The surface that the binder covers is largely nonpolar, with exposed strands whose backbone is open to pairing, an arginine among the hydrophobic side chains, and loops rich in serine, glycine and acidic residues at its margins. It belongs to a barstar family protein from Streptomyces; barstar itself is best known as the inhibitor of the ribonuclease barnase. The binder is a nanobody, a single antibody domain that reaches its target mainly through its variable loops, here CDR2 and CDR3. Structures and outcomes alike are computed, not measured, so whether any of these designs really binds is unknown.

Target sequence: MHIITAGGGVCLDELLPASGSVYVARLSGQDMPDEIATFQHFYEFLKFPEYFGWNWNAFYDCMRDLRWLSSDYHVLIIESAESILSEDDVAREEFFRTLLRVGQAWSYTKRPEGVTLSKLSVVLSCGTESASSLARWLGELQNPRKC
Starting nanobody: QVQLQESGGGLVQAGGSLTLSCAVSGLTFSNYASGWFRQAPGKEREFVAAINRDGDITYYTDSVKGRFTISRDNAKNTVFLQMNSLKPEDTAVYYCAAVRSTPNVFHFGENGELYWGQGTQVTVSS

Modelled complex:
């Protein structure tokens, strides 16, 4: 998962395949104020199938699959990432934990020989002041303190 | 009839520069993402650079990062590749491509409305 500062354009240099097809979807955290809006945004732009169950487990299953997109590589750009579920801390944590699980699942996906690029890359774009705090918060999610 | 026509190729010495252009006709180019691919003799066609329909998202293969710049002019239905600091390993036939997209989604692949140009030769001498 990559965090960048918004600056008028997105350069995906490290996410480029040497060959193969690429599906790029650009979503906005401003369109994700609650769980249903978040699922609707992903459903529309990642073309989730009609069997999508509209819950976090169904979201994980679809995000881990993406075979209906018929692409070798996928790039998901989420602009205004600081706005994702910003008024619902429980849902926001579940969203990012789910994306981290999705990223791990894709890291084990078989690739053509000699290729190390993941078949799904997630780019979070946010303001300069938000980028450091988001990166720190995501790090805490991956390495939670013991309860 | 959709046509993509590359121009600007040629012979150049290492360290030199070239600008490739791709004129697109027969479609509303502002609804399309675009990109450049290249194929060296005996190698598979490889991705070089891409730009979304609005021009605010770009990406490049590692070997050209910092040396090549993709841009577009939707009023002229044209996509460009500025190639600086050219190396002999950049020698290839360069192809432009266009794919139907929305502001939020684009897909380069064999599925959907993918169009290719005829190619322009770039030769970089040492």
């Amino acid at each position: 998962m990559h965090i960048i500062t918004a600056g008028g354009g997105v350069c995906l240099d490290e996410l480029l395949p040497a060959s193969g097809s690429v599906y790029v979807a650009r979503l906005s955290g401003q369109d994700m104020p609650d769980e249903i809006a978040t699922f609707q945004h992903f459903y529309e732009f990642l073309k989730f199938p009609e069997y999508f169950g509209w819950n976090w487990n169904a979201f994980y299953d679809c995000m881990r699959d993406l075979r209906w997109l018929s692409s070798d590589y996928h790039v998901l750009i989420i602009e205004s990432a600081e706005s994702i579920l910003s008024e619902d801390d429980v849902a926001r944590e579940e969203f990012f934990r789910t994306l981290l699980r999705v990223g791990q699942a894709w890291s084990y996906t078989k690739r053509p020989e000699g290729v190390t690029l993941s078949k799904l890359s997630v780019v979070l774009s946010c303001g300069t002041e938000s980028a450091s705090s988001l990166a720190r918060w995501l790090g805490e999610l991956q390495n939670p303190r013991k309860c | 009839q959709v046509q993509l026509q590359e121009s600007g190729g040629g012979l150049v010495q290492a360290g030199g520069s070239l600008t490739l252009s791709c004129a697109v006709s027969g479609l509303t180019f502002s609804n399309y993402a675009s990109g450049w691919f290249r194929q060296a003799p005996g190698k598979e066609r490889e991705f070089v650079a891409a730009i979304n329909r609005d021009g605010d998202i770009t990406y490049y293969t590692d070997s050209v990062k910092g040396r090549f710049t993709i841009s577009r002019d939707n009023a002229k239905n044209t996509v460009f590749l500025q190639m600086n600091s050219l190396k002999p390993e950049d020698t290839a036939v360069y192809y432009c491509a266009a794919v139907r997209s929305t502001p939020n989604v684009f897909h380069f692949g064999e599925n959907g409305e993918l169009y290719w140009g005829q190619g322009t030769q770039v030769t970089v001498s040492s």

Numbering is sequential along each chain, not a standard antibody scheme. In the starting model, CDR3 lies along one target strand, with backbone-to-backbone hydrogen bonds from Asn104, Phe106 and Phe108 to the target's Arg26, Val24 and Val22. Val105 and His107 place side chains against the target between these pairings. CDR2 pairs with a second strand: Asp56 and Thr58 bond through their backbones to the target's Val10 and Leu12. Asp54 and Asp56 also form salt bridges with the target's Arg26, while Ile57 and Tyr59 cover nonpolar surface. Each design below is compared with the best design so far, which at first is this one.

The first design carries three substitutions in CDR3: N104F, V105Q and L114D. It ranks worse than the starting nanobody, which stays in place. Before the change, the side chain of Asn104 hydrogen-bonds to the backbone of the target's Arg26 and rests against its Phe45, and Val105 sits among the target's Tyr23, Ala25 and Phe45. Leu114 has no steady contact. With all three changed, the model no longer settles on a placement it trusts, so no new contacts can be read. Phenylalanine cannot replace the side-chain hydrogen bond of Asn104, and glutamine brings polarity to a nonpolar site; either may contribute, but the three effects are not separated.

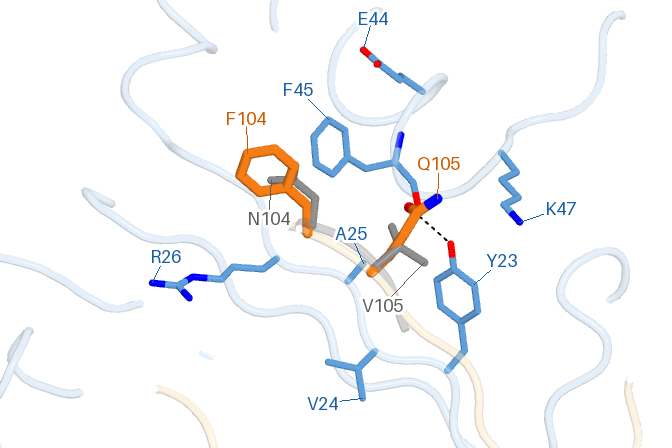
Close-up of V105Q and N104F, with the old side chains gray, the new ones orange and the target's residues, including Tyr23, Arg26 and Phe45, blue. Dashes in these pictures mark polar contacts in a single prediction; a bond that most other predictions lack is treated as absent in the text.

The next design combines Y59F in CDR2 with E110P and G112H in CDR3. The modelled interface improves greatly, and this becomes the best design so far. Tyr59 lies against the target's Leu12 and Leu16; Phe59 lies against Leu12, Val24 and Val75. Neither Glu110 nor Gly112 has a steady contact beforehand, whereas Pro110 lightly meets the target's Ser19 and Gly20, and His112 its Ser21 and Ser70. Elsewhere, Glu46 and Asp62 of the binder gain contacts with the target's Ala18 and Leu15, while Ile57 loses Leu12 and Val105 loses Ala25. Dropping the tyrosine hydroxyl plausibly suits the nonpolar surface under position 59, but the gain belongs to the three substitutions together.

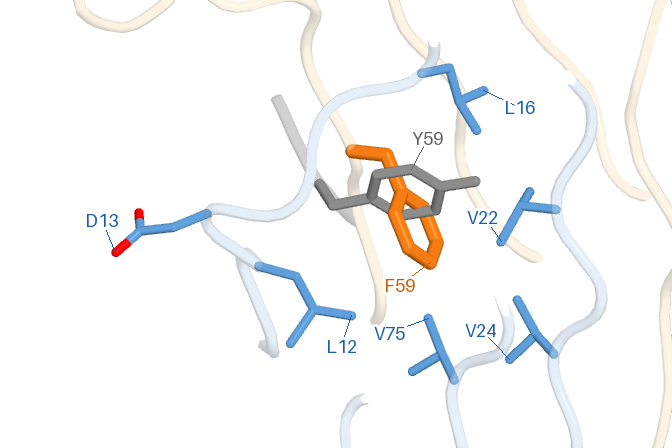
Close-up of Y59F, with the target's Leu12, Leu16, Val24 and Val75 among the residues drawn.

F106Y changes one residue in the middle of CDR3. The predicted loss is large, and the substitution is not kept. Phe106 pairs with the target's Val24 through its backbone and also covers that valine with its ring. Tyrosine keeps the ring and adds a hydroxyl, yet the model finds no placement it can rely on. A polar group facing a nonpolar contact is a possible reason, though the fall is steep for so small a change.

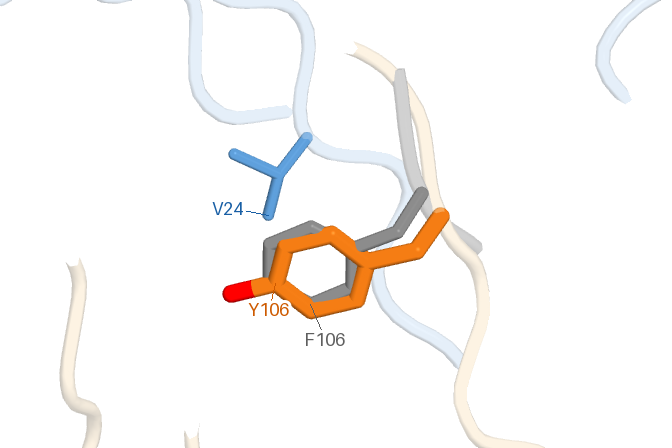
Close-up of F106Y beside the target's Val24.

Another design carries D56T and I57V in CDR2 together with N111T in CDR3. It is far inferior by the score, so the best design so far is unchanged. Asp56 pairs with the backbone of the target's Val10 and forms a salt bridge with its Arg26, although the target's Glu79, of like charge, is also close. Ile57 covers the target's Val10, Arg26 and Ile77; Asn111 touches nothing steadily. The changed design has no trusted pose. Threonine cannot supply the negative charge that Asp56 offers to Arg26, which may matter here, but the shorter valine and the change at 111 are tested at the same time.

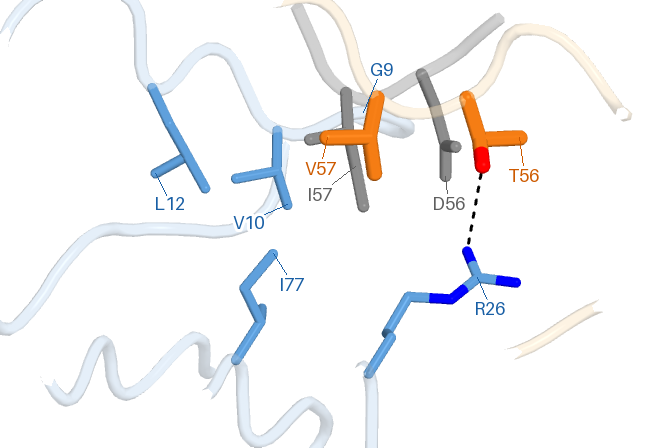
Close-up of D56T and I57V, with the target's Val10, Arg26 and Ile77 among the residues drawn.

V105Q, H107I and P110E come together in CDR3. Predicted affinity is much lower, and none of the three is carried forward. Val105 lies between the target's Tyr23 and Phe45; His107 rests on Tyr23 and Ser71 and hydrogen-bonds to Ser71; Pro110 makes only light contact with Ser19 and Gly20. None of these contacts can be traced in the new design, whose placement is uncertain. Isoleucine cannot make the hydrogen bond of His107, a likely cost, but its share cannot be told from those of the other two.

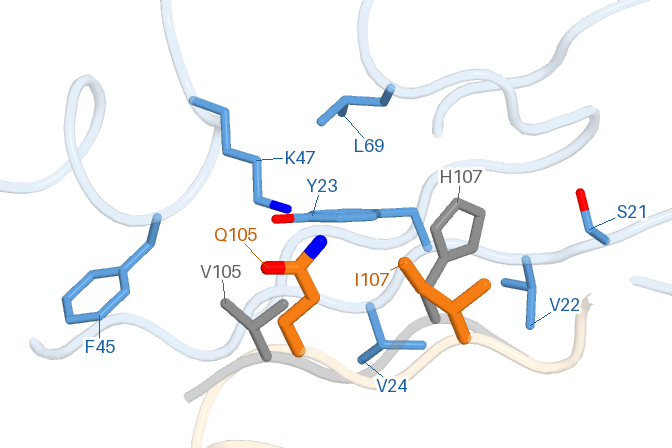
Close-up of H107I and V105Q, the variant laid onto the earlier design's pose, with the target's Tyr23, Val24 and Phe45 among the residues drawn.

F106D puts an acid at the central CDR3 position. The modelled interface deteriorates sharply, and Phe106 is retained. Its contact with the target's Val24 is nonpolar, alongside the backbone pairing. Aspartate is smaller and charged, and the model gives no dependable pose for it. The likely reason is that a charge is poorly matched to a valine surface that an aromatic ring covers well.

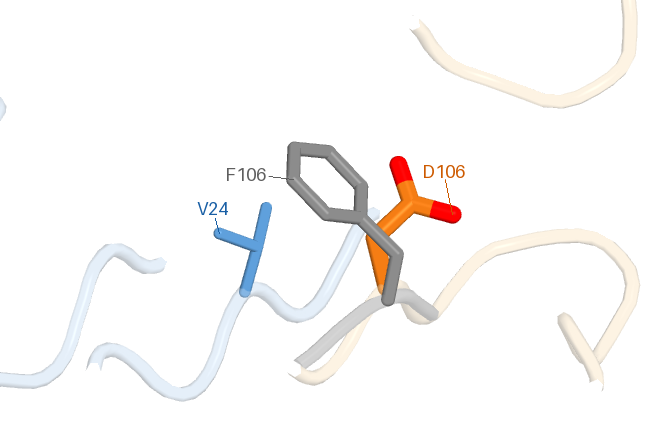
Close-up of F106D beside the target's Val24.

H112N is a single substitution near the end of CDR3. The design ranks worse, and His112 stays. Here the model still places the binder with confidence, so the contacts can be compared. His112 lightly meets the target's Ser21 and Ser70, while Asn112 has no steady contact. Two contacts appear elsewhere: the backbone of Pro103 hydrogen-bonds to the target's Arg26, and Val105 reaches its Ala25. These do not offset the predicted loss. Asparagine is smaller than histidine and may simply fall short of the serines.

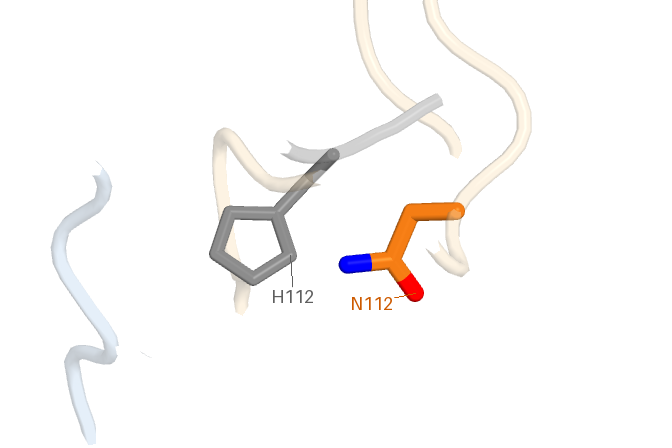
Close-up of H112N, the old binder laid onto the new pose, with no target residue close enough to be drawn.

V105P exchanges one nonpolar CDR3 residue for another. It is much inferior by the score, and valine is kept. Val105 fits against the target's Tyr23 and Phe45; with proline there, the prediction offers no firm placement. Since proline is also nonpolar, polarity cannot be the cause. Its rigid backbone may disturb the strand pairing made by the neighbours, Asn104 and Phe106.

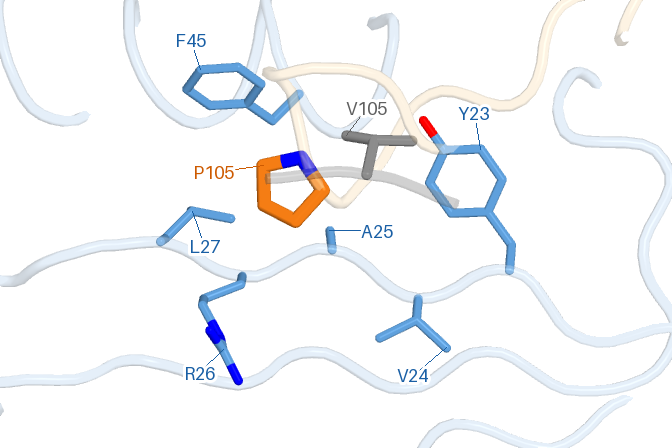
Close-up of V105P, the variant laid onto the earlier design's pose, with the target's Tyr23, Ala25 and Phe45 among the residues drawn.

V105Q is now tried by itself. There is a large predicted loss, and the best design so far still has Val105. The contacts with the target's Tyr23 and Phe45 give way to a model without a trusted pose. Because nothing else changes, this fall can be assigned to glutamine, whose polar amide probably pays a cost beside two aromatic side chains.

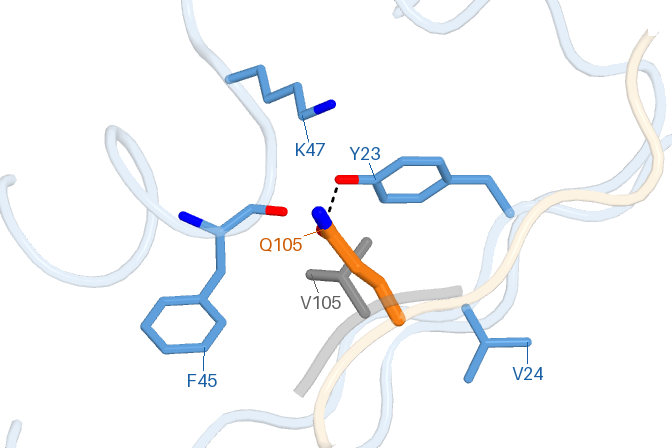
Close-up of V105Q, with the target's Tyr23, Val24, Phe45 and Lys47 drawn.

D54P and D56T in CDR2 are joined by V105Y in CDR3. The design ranks far worse and is set aside. Both aspartates form salt bridges with the target's Arg26, and Asp56 also pairs with the backbone of Val10; Val105 contacts Tyr23 and Phe45. No reliable pose remains to show what replaces them. Removing both negative charges facing an arginine is a plausible cause, but the larger tyrosine at 105 could contribute as well.

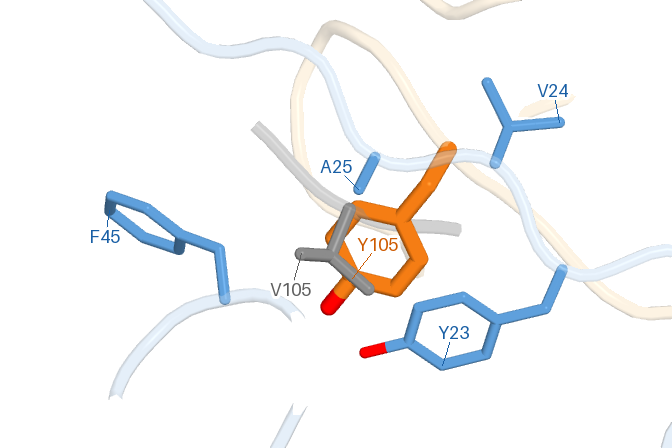
Close-up of V105Y, the variant laid onto the earlier design's pose, with the target's Tyr23, Val24, Ala25 and Phe45 drawn.

D56N, T58V and N111F form the next set, two in CDR2 and one in CDR3. Predicted affinity drops heavily, and all three are discarded. Asp56 has the salt bridge to the target's Arg26 and the backbone pairing to Val10, Thr58 pairs through its backbone with Val10 and Leu12, and Asn111 has no steady contact. The resulting pose is not trustworthy. Asparagine resembles aspartate in size but lacks its charge, which may weaken the attraction to Arg26; the effects of the other two remain unseparated.

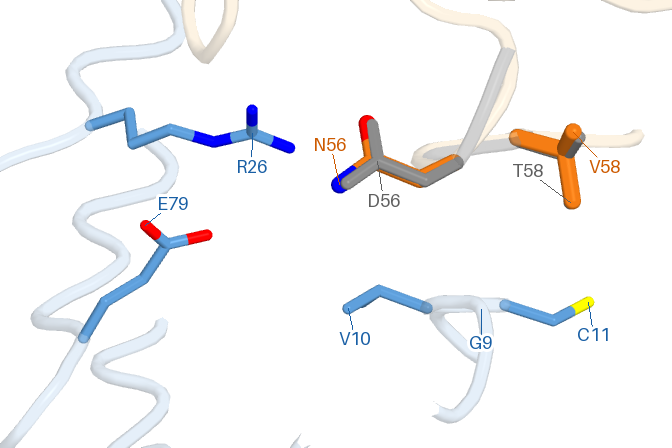
Close-up of D56N and T58V, the variant laid onto the earlier design's pose, with the target's Val10, Arg26 and Glu79 among the residues drawn.

N104L alters a single CDR3 residue. The modelled interface is far poorer, and Asn104 remains. Asparagine hydrogen-bonds to the target's Arg26 through both backbone and side chain, and also lies against Phe45. Leucine is similar in size, but its side chain cannot hydrogen-bond, and no confident placement results. Loss of that polar contact is the simplest inference.

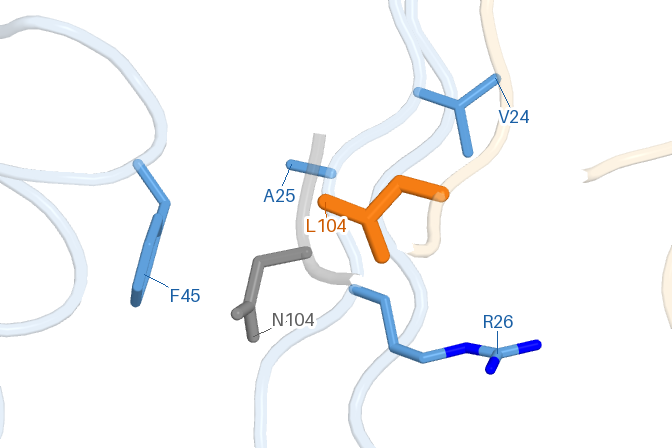
Close-up of N104L, the variant laid onto the earlier design's pose, with the target's Val24, Ala25, Arg26 and Phe45 drawn.

I57M and T58V in CDR2 accompany V105H in CDR3. The combination is greatly inferior by the score, leaving the best design so far as it was. Ile57 covers the target's Val10, Arg26 and Ile77; Thr58 pairs with the backbone of Val10 and Leu12; Val105 meets Tyr23 and Phe45. The model cannot place the new version securely. Histidine is more polar than valine and may suit its nonpolar site less well, but the result does not single out any of the three.

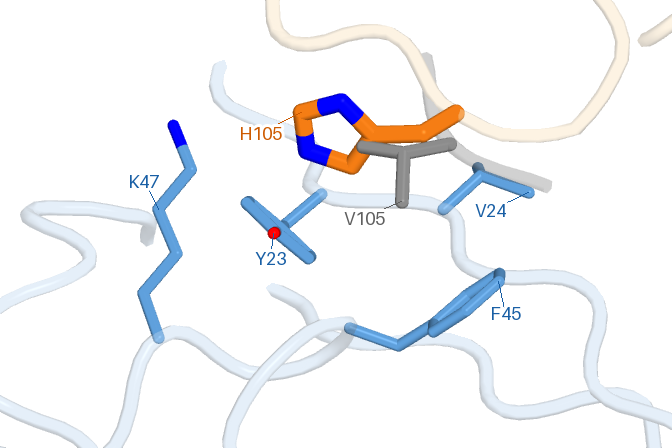
Close-up of V105H, with the target's Tyr23, Val24, Phe45 and Lys47 drawn.

G109I adds a side chain where CDR3 has none. The predicted loss is large, and glycine stays. Gly109 comes only lightly against the target's Gly20 and Ser21, and the pose is uncertain once isoleucine replaces it. The added bulk may not fit so close to the target, or may restrict a backbone that glycine leaves flexible.

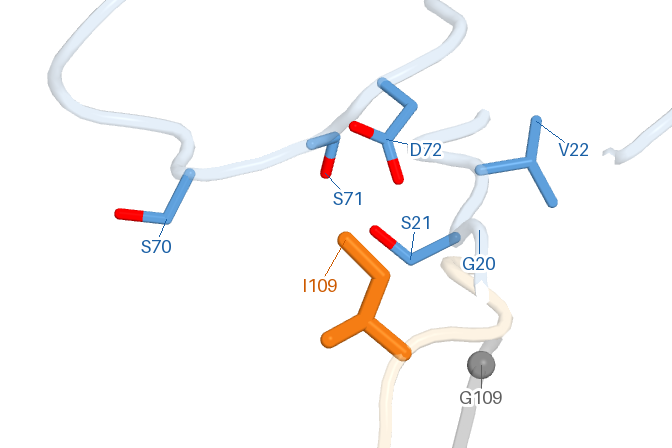
Close-up of G109I, the variant laid onto the earlier design's pose, with the target's Gly20, Ser21, Val22 and Ser70 among the residues drawn.

F108I replaces an aromatic CDR3 residue with a smaller nonpolar one. The design ranks better, and Ile108 enters the best design so far. Both residues make the same backbone pairing with the target's Val22, and no other contact is recorded for either. The contacts therefore do not explain the predicted gain; they show only that the pairing tolerates the smaller side chain.

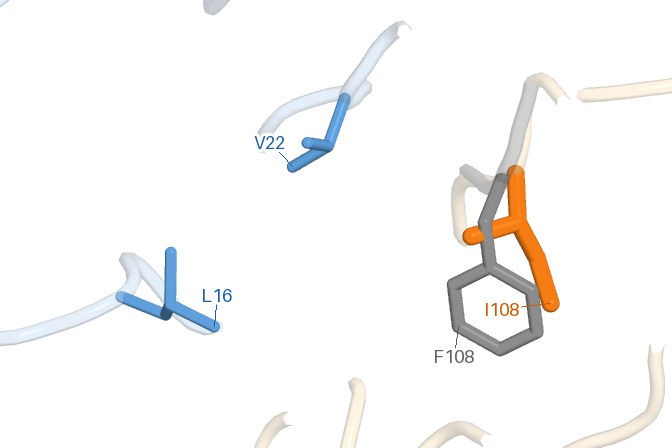
Close-up of F108I, with the target's Leu16 and Val22 drawn.

F59I makes a similar exchange in CDR2. Predicted affinity is far higher, and Ile59 is carried forward. Phe59 lies against the target's Leu12, Leu16, Val24 and Val75, whereas Ile59 keeps only Leu12 and Val24. Other contacts go too: Phe47 of the binder leaves the target's Ala18, and Lys65 loses both its hydrogen bond to the backbone of Leu12 and its salt bridge with Asp13. The gain thus comes despite fewer contacts, which do not account for it. A compact nonpolar side chain may simply fit this site better than a ring.

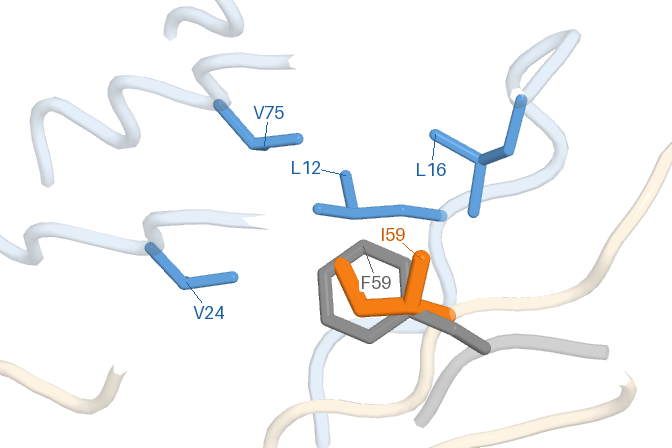
Close-up of F59I, with the target's Leu12, Leu16, Val24 and Val75 drawn.

This last design is the best overall, and it ranks far better than the starting nanobody. It differs from it by Y59I, F108I, E110P and G112H.

Final nanobody: QVQLQESGGGLVQAGGSLTLSCAVSGLTFSNYASGWFRQAPGKEREFVAAINRDGDITIYTDSVKGRFTISRDNAKNTVFLQMNSLKPEDTAVYYCAAVRSTPNVFHIGPNHELYWGQGTQVTVSS

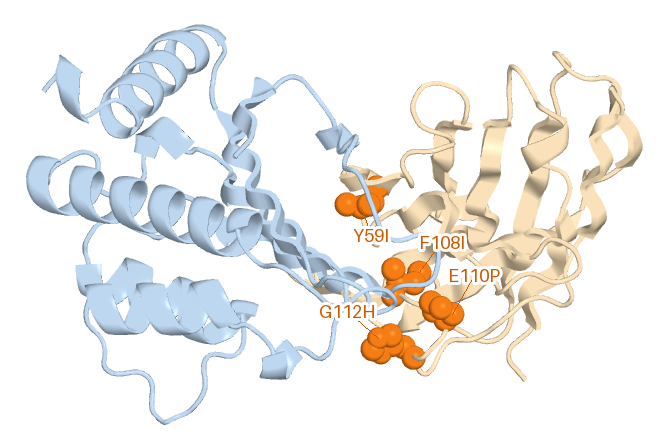
The whole final complex, with the target pale blue, the binder pale orange and the side chains that differ from the start shown as orange spheres.

What this target wants, as far as the predictions go, is a binder that pairs with its exposed strands and sets the right side chain at each point along them. In CDR3, the predictions favor asparagine at 104, where it can hydrogen-bond to the backbone of the target's Arg26; leucine alone is predicted to be much worse. They favor valine at 105, between the target's Tyr23 and Phe45. Glutamine and proline each fail there alone, so being nonpolar is not enough, while tyrosine and histidine are tested only in company. Phenylalanine suits 106, against the target's Val24, and even the added hydroxyl of tyrosine is disfavored. Glycine is preferred to isoleucine at 109, and isoleucine to phenylalanine at 108.

Near the target's serines, histidine at 112 is favored over asparagine, and in the final model it hydrogen-bonds to Ser21. Proline at 110 arrives with a large gain, but its own share is unknown.

In CDR2, position 59 favors a compact nonpolar residue: isoleucine outranks phenylalanine directly, while the earlier step from tyrosine is mixed with other changes. Aspartates at 54 and 56 are sensible to keep opposite the target's Arg26, as are Ile57 and Thr58 beside them and His107 in CDR3, but these positions are changed only in combinations, so the case for each is weaker.

The clearest things to avoid are polar or charged groups at 105 and 106, proline at 105, loss of the hydrogen-bonding side chain at 104, and bulk at 109. Counting contacts is also a poor guide by itself, since the final substitution is predicted to help while making fewer of them.